A binder for this site on a bacterial YhcH/YjgK/YiaL family protein faced a problem of mixed chemistry. The target's strands and loops presented nonpolar side chains among lysines and acidic residues, so covering the greasy patches also meant accommodating the charges beside them. All structures and binding effects described here, however plausible, were computed rather than measured.

The target sequence was: MILDKLENAELYSCISENLKKGFDFLKNTNLSALEIGKYEIDGKNVFALVSEYDSKAPQDCRLEAHQVYADIQYIVSGREAIGFAPLNRQTVTAEYLPEKDIVFFSGETTQMIVEAGMFAVFYPQDVHRPCMQIDGPEKVKKVVVKVKI

The starting design, a 69-residue minibinder, was: GPPMTARELYDEVAKGPATPEFHAWVLAEIKRIGDEAEVKKLHTYLEVRAMSGRSDLYIHVDYLEERLQ

Modelled complex:
Amino acid sequence: MILDKLENAELYSCISENLKKGFDFLKNTNLSALEIGKYEIDGKNVFALVSEYDSKAPQDCRLEAHQVYADIQYIVSGREAIGFAPLNRQTVTAEYLPEKDIVFFSGETTQMIVEAGMFAVFYPQDVHRPCMQIDGPEKVKKVVVKVKI
Amino acid sequence: GPPMTARELYDEVAKGPATPEFHAWVLAEIKRIGDEAEVKKLHTYLEVRAMSGRSDLYIHVDYLEERLQ
């Protein structure tokens, strides 16, 4: 798991070509002007999901992980809390769905505040609960870059 | 009245709770949208949101995919 500012993304770009492509997209695109939608960066290997929503109470946010893709979760505007835990401390509550690349968990997490200009990277071992409120609902614009492992 | 646009329904869904009652209301509104262009827009908006942290929305994404075939 990585948590940092976009200005520091180059420190992590050597980890893989696909991760570098994701960070390059985030740095080189006017994200505030980007419409809600799905954007291919390198076909199915690297793509971006742009969404806008209100952050929610923790009971309305699910604890999840992925197996095929890593996430770069970048906050364009607003802020949210994201819960994080290592895979080995979590209980599977719904089996892996290959067609959605998702598995669900229950367990305790450490909360991180992710503000505009910051990103978190979640690999398959990084269980996360995104989209949570900090001090009540806030409007969030987020880009999730899916990076095939 | 007239059916909601794809963006209007998405905006309500993006605010709404993950409850069976709300999901039933969303499904009813989806069924009222008859225009294929609007249905395609809605599918994109909901798919992106489902993949970005609202996995409860996959029931609607899967429903729309069946109709777009």
């Amino acid at each position: 798991m990585i948590l940092d500012k976009l200005e520091n993304a180059e420190l992590y770009s050597c980890i893989s070509e696909n991760l570098k492509k994701g960070f390059d997209f985030l740095k080189n695109t006017n994200l505030s002007a980007l419409e809600i939608g799905k954007y291919e960066i390198d076909g199915k290997n690297v793509f971006a999901l742009v969404s806008e929503y209100d952050s929610k109470a923790p009971q309305d946010c699910r604890l999840e992980a992925h197996q095929v893709y890593a996430d770069i979760q970048y906050i364009v505007s607003g802020r949210e809390a994201i819960g994080f835990a290592p895979l080995n401390r979590q209980t599977v509550t719904a089996e892996y769905l290959p067609e959605k690349d998702i598995v669900f968990f229950s367990g305790e997490t450490t909360q991180m505040i992710v503000e505009a200009g910051m990103f978190a990277v979640f690999y398959p071992q990084d269980v996360h609960r995104p989209c949570m409120q900090i001090d009540g609902p806030e409007k969030v614009k987020k880009v999730v870059v899916k990076v095939k492992i | 009245g007239p059916p909601m646009t794809a963006r209007e329904l998405y905006d309500e869904v993006a605010k709404g709770p993950a409850t069976p009652e709300f999901h039933a209301w969303v499904l009813a509104e989806i069924k009222r949208i008859g225009d294929e262009a609007e249905v395609k827009k809605l599918h994109t908006y909901l798919e992106v949101r489902a993949m970005s942290g609202r996995s409860d929305l996959y029931i609607h994404v899967d429903y729309l995919e069946e109709r777009l075939q």

From the binder's helix 1, R7 formed a salt bridge with target E52 and Y10 lay against target I36, while the backbone of binder residues 14 to 16 hydrogen-bonded to target K56. Helix 3 set Y45, V48, R49 and M51 against the target, and helix 4 reached target K100 and F104. Each candidate carried one or two swaps in the binder and was compared with the baseline, the best design up to that point.

The binder bearing K15R was predicted to stick to the target about as well as the starting design, which remained the baseline. K15, at the end of helix 1, had hydrogen-bonded to target K56 through its backbone. Arginine preserved the positive charge but only grazed target D54 and K56, at no apparent cost.

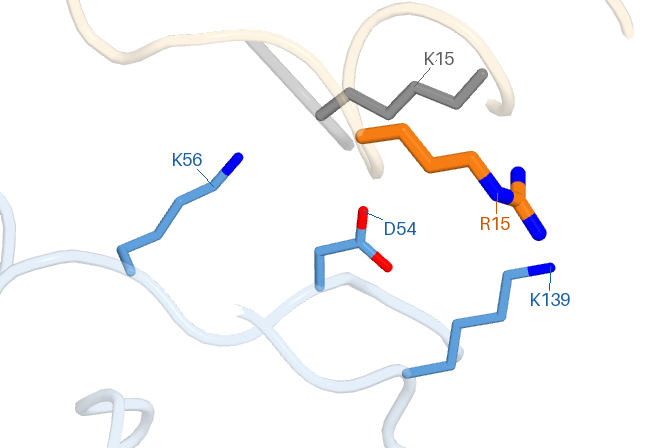
K15R is shown near target D54, K56 and K139, with the old side chain gray, the new one orange and target residues blue. These views use one predicted model apiece and draw its polar contacts as dashes; the text counts only contacts that most of the models share.

The G34E variant's modelled grip was tighter than before, and it became the baseline. Neither glycine nor glutamate at this loop position made steady contact with the target, so the contacts did not explain the gain.

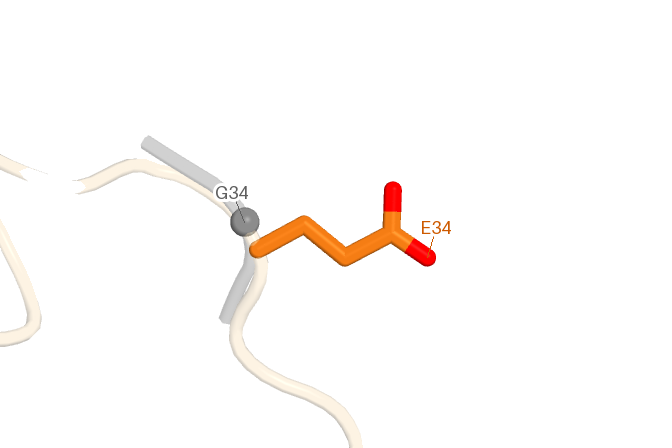
G34E is shown with no target residue near enough to draw.

One would expect the M51R variant to bind far more weakly than the baseline, and it was discarded. M51 in helix 3 had rested on target F47 and L49; with arginine there, the binder could not be placed reliably. A charged group was probably a poor substitute for methionine against these nonpolar side chains.

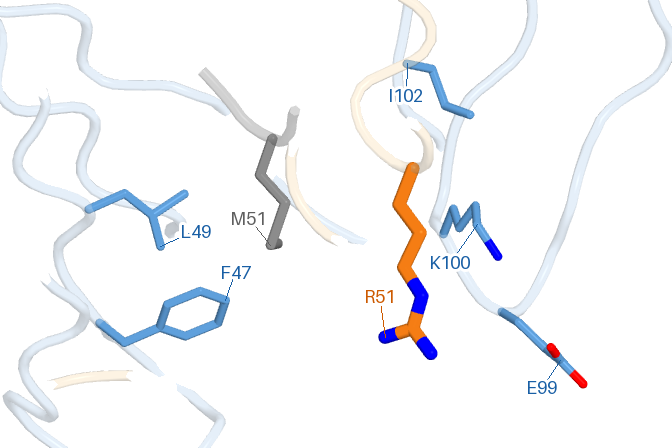
M51R is overlaid on the earlier pose, beside target F47, L49, E99, K100 and I102.

With Y45V and Y58D together, predicted affinity sank far below the baseline. Y45 in helix 3 had covered target I36, and Y58 in helix 4 had lain against target K100. The candidate had no dependable binding arrangement. Losing either broad aromatic ring could have been responsible.

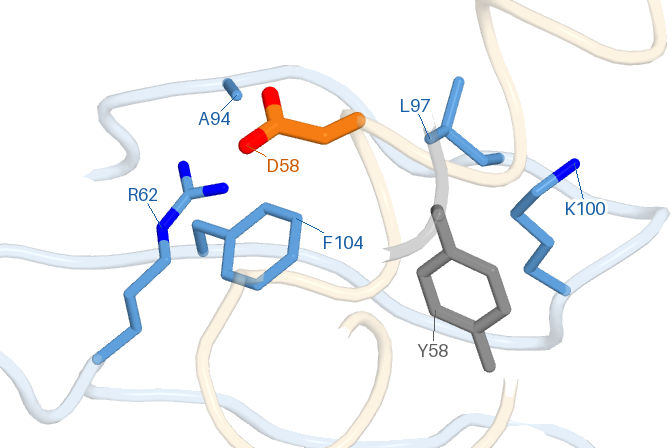
Y58D is overlaid on the earlier pose, near target R62, A94, L97, K100 and F104.

The computed effect of P17L with T44Q was greatly reduced target engagement, leaving the binder's position uncertain. Loop residue P17 had only brushed target D60, as T44 in helix 3 had target G37. Such light contacts explained little, although losing proline's rigidity or fitting in the longer glutamine might have mattered.

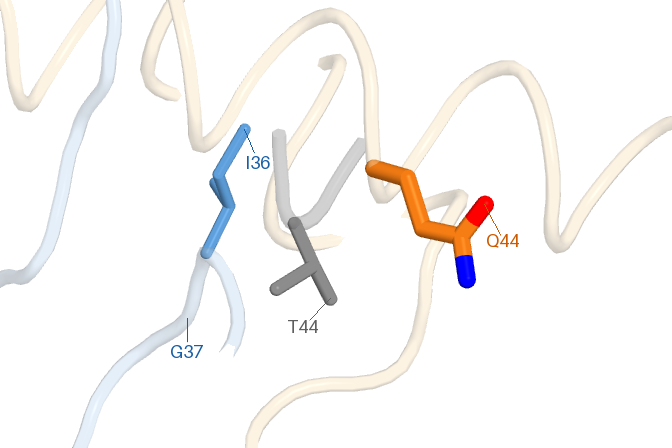
T44Q is superimposed on the earlier pose, beside target I36 and G37.

The binder bearing K15F and D62E was predicted to stick far worse than the baseline. F15 kept the backbone hydrogen bond to target K56 and added packing against target Y53, D54 and K139. In helix 4, however, the salt bridge from D62 to target K100 dwindled to a glancing contact with E62. Conserving a charge had not conserved its interaction, though either swap could have caused the decline.

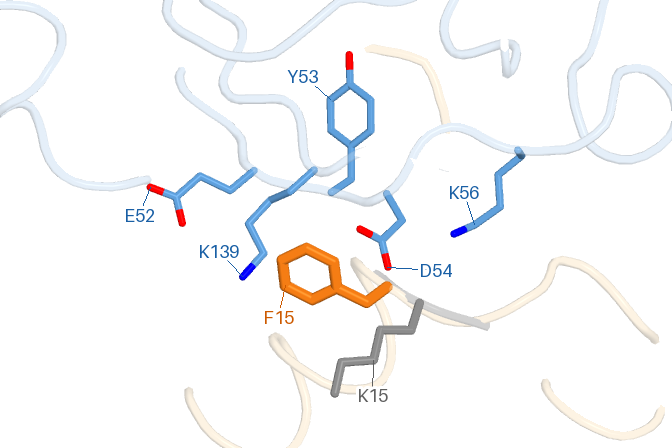
K15F is shown among target E52, Y53, D54, K56 and K139.

With A18K and V48T, the modelled grip was far looser than before. Loop residue A18 had scarcely reached target D60, whereas K18 lay against it and hydrogen-bonded to its backbone. In helix 3, V48 had contacted target G37, K38, L49 and S51, of which T48 retained G37 and L49. Binder R7 gained contact with target I36. Threonine's hydroxyl may have suited this packing site poorly, but its effect was not separated from the lysine's.

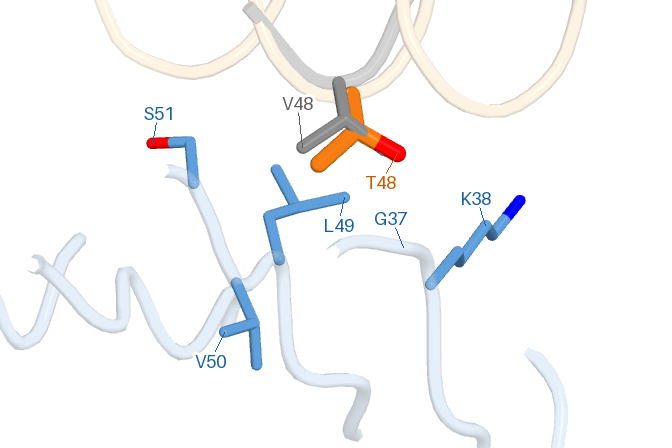
V48T is shown against target G37, K38, L49, V50 and S51.

One would expect the candidate carrying M4L and V48A to bind more tightly, and both swaps joined G34E in the baseline. Loop position 4 had no lasting target contact before or after. A48 touched less than valine had, keeping target G37 and L49, but binder R7 now met target I36 and binder T44 settled against target G37. The smaller side chain may have let helix 3 sit closer, although a contribution from M4L could not be excluded.

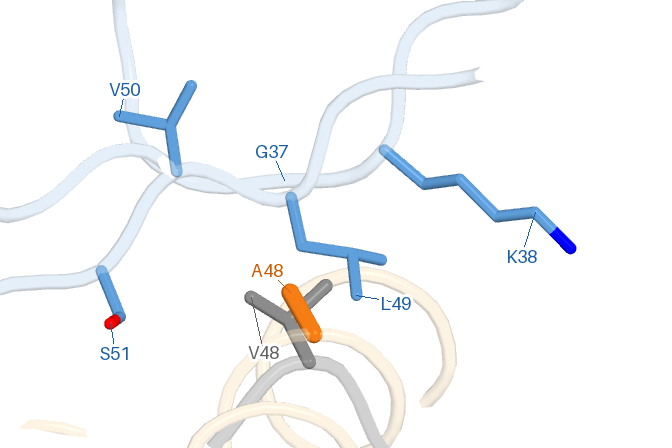
V48A is shown against target G37, K38, L49, V50 and S51.

The A48T variant's predicted affinity fell below the new baseline, so alanine stayed. Threonine still touched target G37 and L49, and binder S52 gained packing with target L49 and a hydrogen bond to target S51. However, the recently acquired contacts of binder R7 and T44 disappeared. This single swap suggested that a larger, branched, polar residue here altered how the rest of the binder was seated.

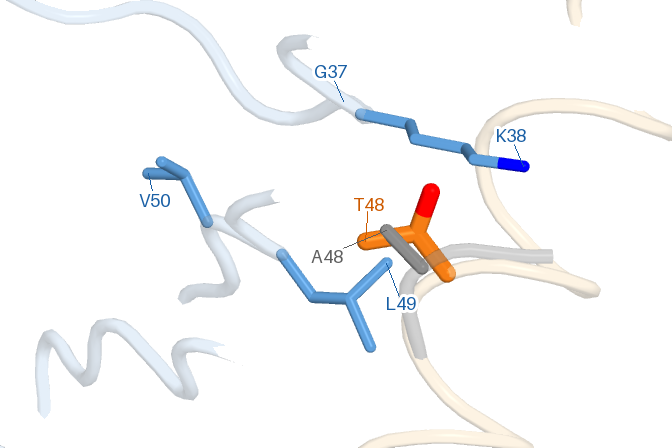
A48T is shown beside target G37, K38, L49 and V50.

Together, Y45H and D62V sharply reduced computed engagement, and no trustworthy placement emerged. Histidine offered a smaller, more polar ring where Y45 had covered target I36, while valine could not reproduce the salt bridge from D62 to target K100. Either loss might have sufficed.

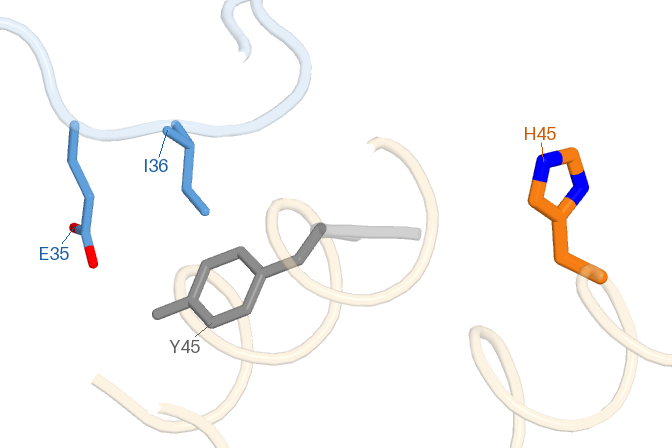
Y45H is overlaid on the earlier pose, next to target E35 and I36.

The binder bearing T44F and E47A, both in helix 3, was predicted to stick far worse. In the baseline, T44 sat against target G37 and E47 formed a salt bridge with target K38; the candidate had no well-defined position. Phenylalanine may have been too bulky for a close approach to glycine, and alanine removed the lysine's charge partner.

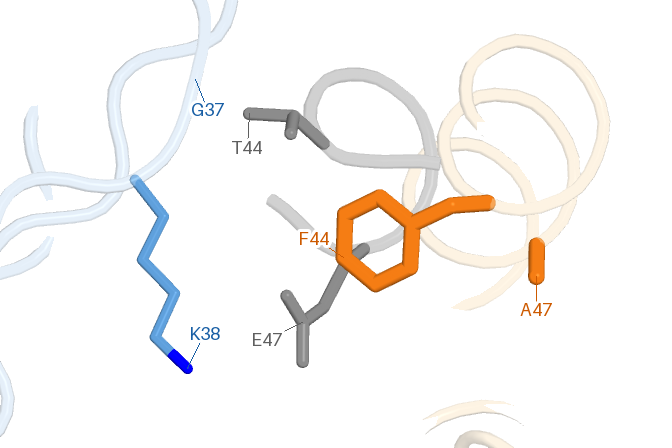
T44F and E47A are overlaid on the earlier pose, with target G37 and K38.

With A14K and E47R, the modelled grip was again far looser than the baseline's, and the binding geometry was unresolved. A14 in helix 1 had tucked its methyl group against target Y53, where a long lysine might not fit. E47R replaced the partner of target K38 with a like charge, plausibly turning attraction into repulsion.

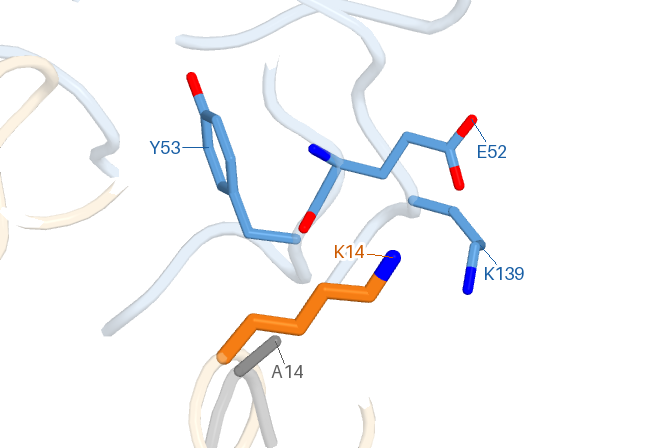
A14K is superimposed on the earlier pose, near target E52, Y53 and K139.

One would expect the S52W variant to bind far more weakly than the baseline. S52 in helix 3 had lightly touched target L49, S51, C131, K142 and V144, and the tryptophan variant could not be positioned with confidence. Those faint contacts probably marked a confined space with little room for an indole ring.

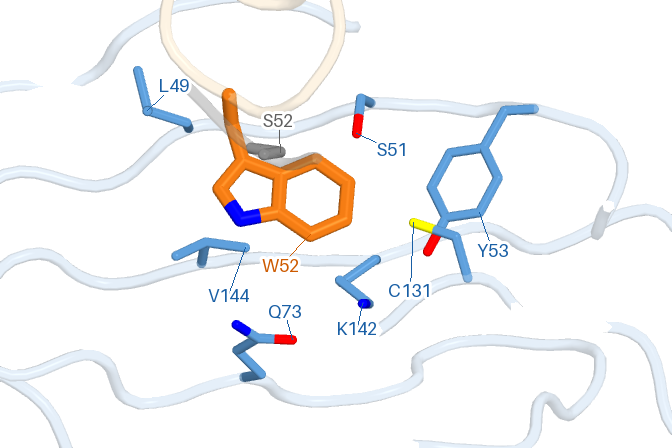
S52W is shown among target L49, S51, Y53, Q73, C131, K142 and V144.

With E47Q and S55G, predicted affinity dropped far below the baseline. Neutral glutamine gave up the salt bridge and only skimmed target K38. In helix 4, S55 had rested on target F104, which glycine hardly reached. Glycine also tends to destabilize helices, so both swaps offered plausible causes.

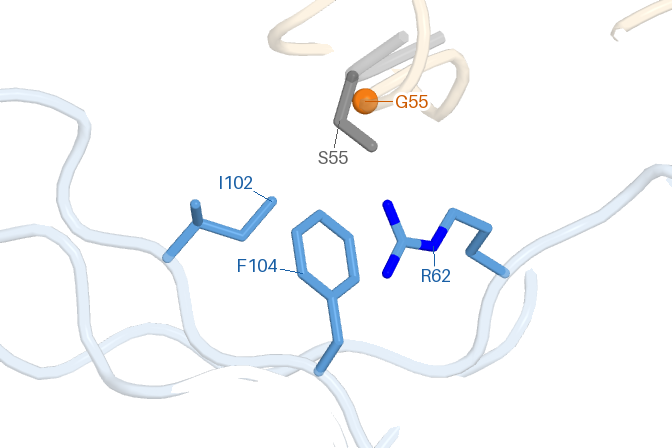
S55G is shown beside target R62, I102 and F104.

The computed effect of S52R with Y58L was a large loss of engagement, with no reliable bound arrangement. Arginine put a long, positive side chain where serine had just reached target K142 and its neighbours, consistent with crowding or repulsion. Leucine also removed the ring that had lain along target K100, so the cause remained ambiguous.

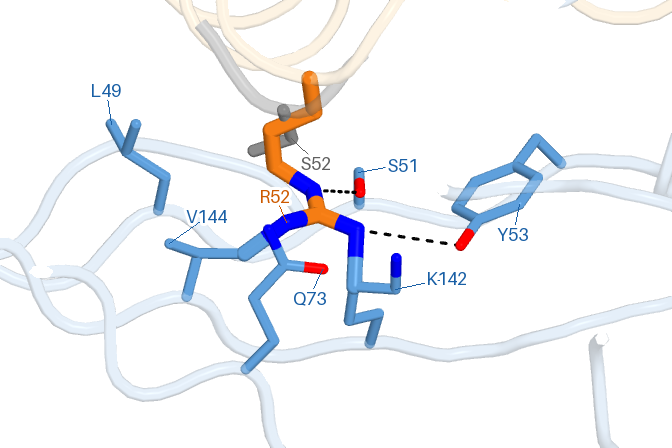
S52R is shown among target L49, S51, Y53, Q73, K142 and V144.

The binder bearing Y45R alone was predicted to stick far worse than the baseline. Tyrosine had covered target I36, whereas arginine left the binder without a convincing placement. This swap isolated position 45 and suggested that the isoleucine needed a largely nonpolar partner.

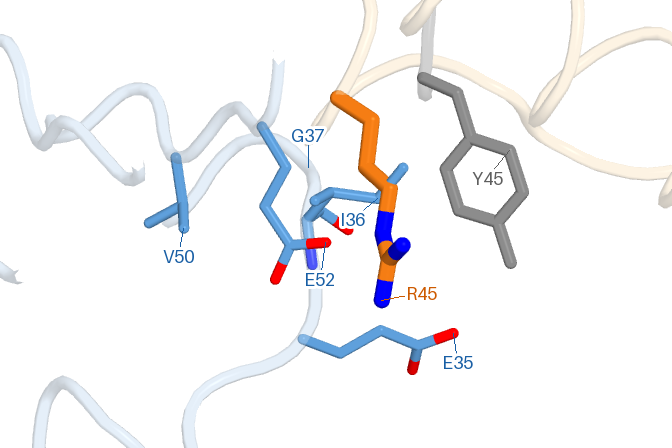
Y45R is overlaid on the earlier pose, near target E35, I36, G37, V50 and E52.

The S52P variant's modelled grip was far looser than the baseline's. Serine's light contacts around target S51 gave way to an uncertain fit. Proline is compact, but it lacks a backbone amide hydrogen and probably distorted helix 3. Taken with the other swaps here, this pointed to a need for a residue both small and compatible with a helix.

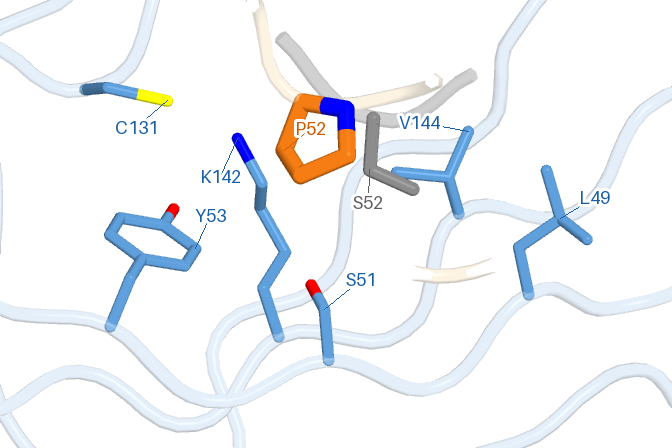
S52P is shown among target L49, S51, Y53, C131, K142 and V144.

One would expect the candidate carrying R7L and Y45M to bind more weakly, and it was not kept. R7 had paired with target E52 and leaned on target I36, whereas L7 made no steady contact. M45 still covered target I36, as a nonpolar side chain might. The contacts therefore implicated R7L, although neither swap was tested alone.

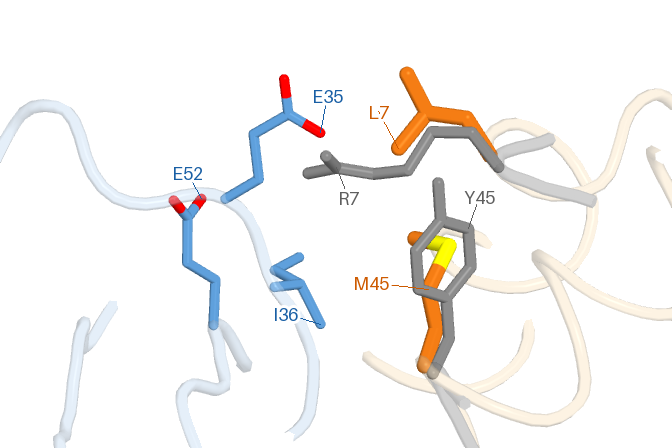
R7L and Y45M are shown with target E35, I36 and E52.

With K15R and R49L, predicted affinity rose above the baseline, and both swaps were kept. This time R15 retained the backbone hydrogen bond to target K56. The new leucine in helix 3 lay against target Y53, as arginine had, while binder M51 gained contact with target K146 and binder S52 hydrogen-bonded to target S51. Leucine may have covered the ring without the cost of burying a charge. The earlier neutral result for K15R pointed toward R49L, but came from a different baseline.

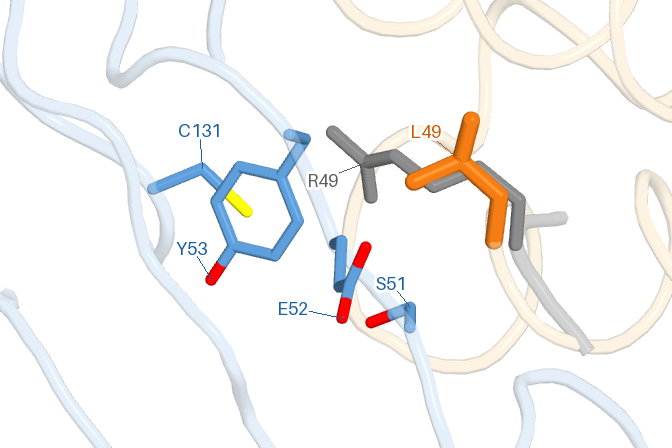
R49L is shown beside target S51, E52, Y53 and C131.

The best design overall carried M4L, K15R, G34E, V48A and R49L, and was predicted to bind far better than the start, with a confidently modelled interface.

Its sequence was: GPPLTARELYDEVARGPATPEFHAWVLAEIKRIEDEAEVKKLHTYLEALAMSGRSDLYIHVDYLEERLQ

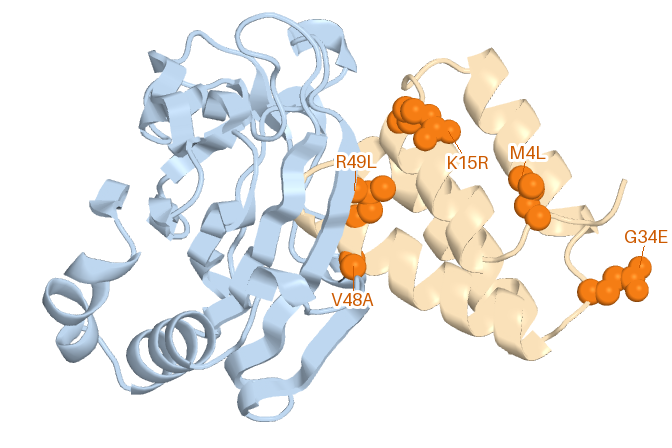
The whole final complex is shown with the target pale blue, the binder pale orange and side chains differing from the start as orange spheres.

The predictions favored a binder whose helix 3 combined small residues with larger, mostly nonpolar ones. Binder Y45 covered target I36, binder L49 met target Y53, and binder M51 lay across target F47 and L49. Among these, binder T44 and A48 fitted against target G37, and binder S52 offered a small hydrogen-bonding partner to target S51. Around this core, the favored design matched charges, pairing binder R7 with target E35 and E52, and binder D62 with target K100. It also retained binder E47, the partner of target K38 in the preceding baseline. Binder Y10, A14, S55 and Y58 supplied further packing, and the backbone of binder residues 14 to 16 held target K56.

The clearest things to avoid, according to the predictions, were arginine at binder positions 45 and 51, tryptophan or proline at 52, and threonine in place of alanine at 48. Candidates that disturbed the salt bridges or replaced binder Y58 also fared worse, though always with a second swap present. Overall, the predictions favored a close fit, nonpolar cover for nonpolar patches and complementary charges around them, while added contacts alone did not assure a gain.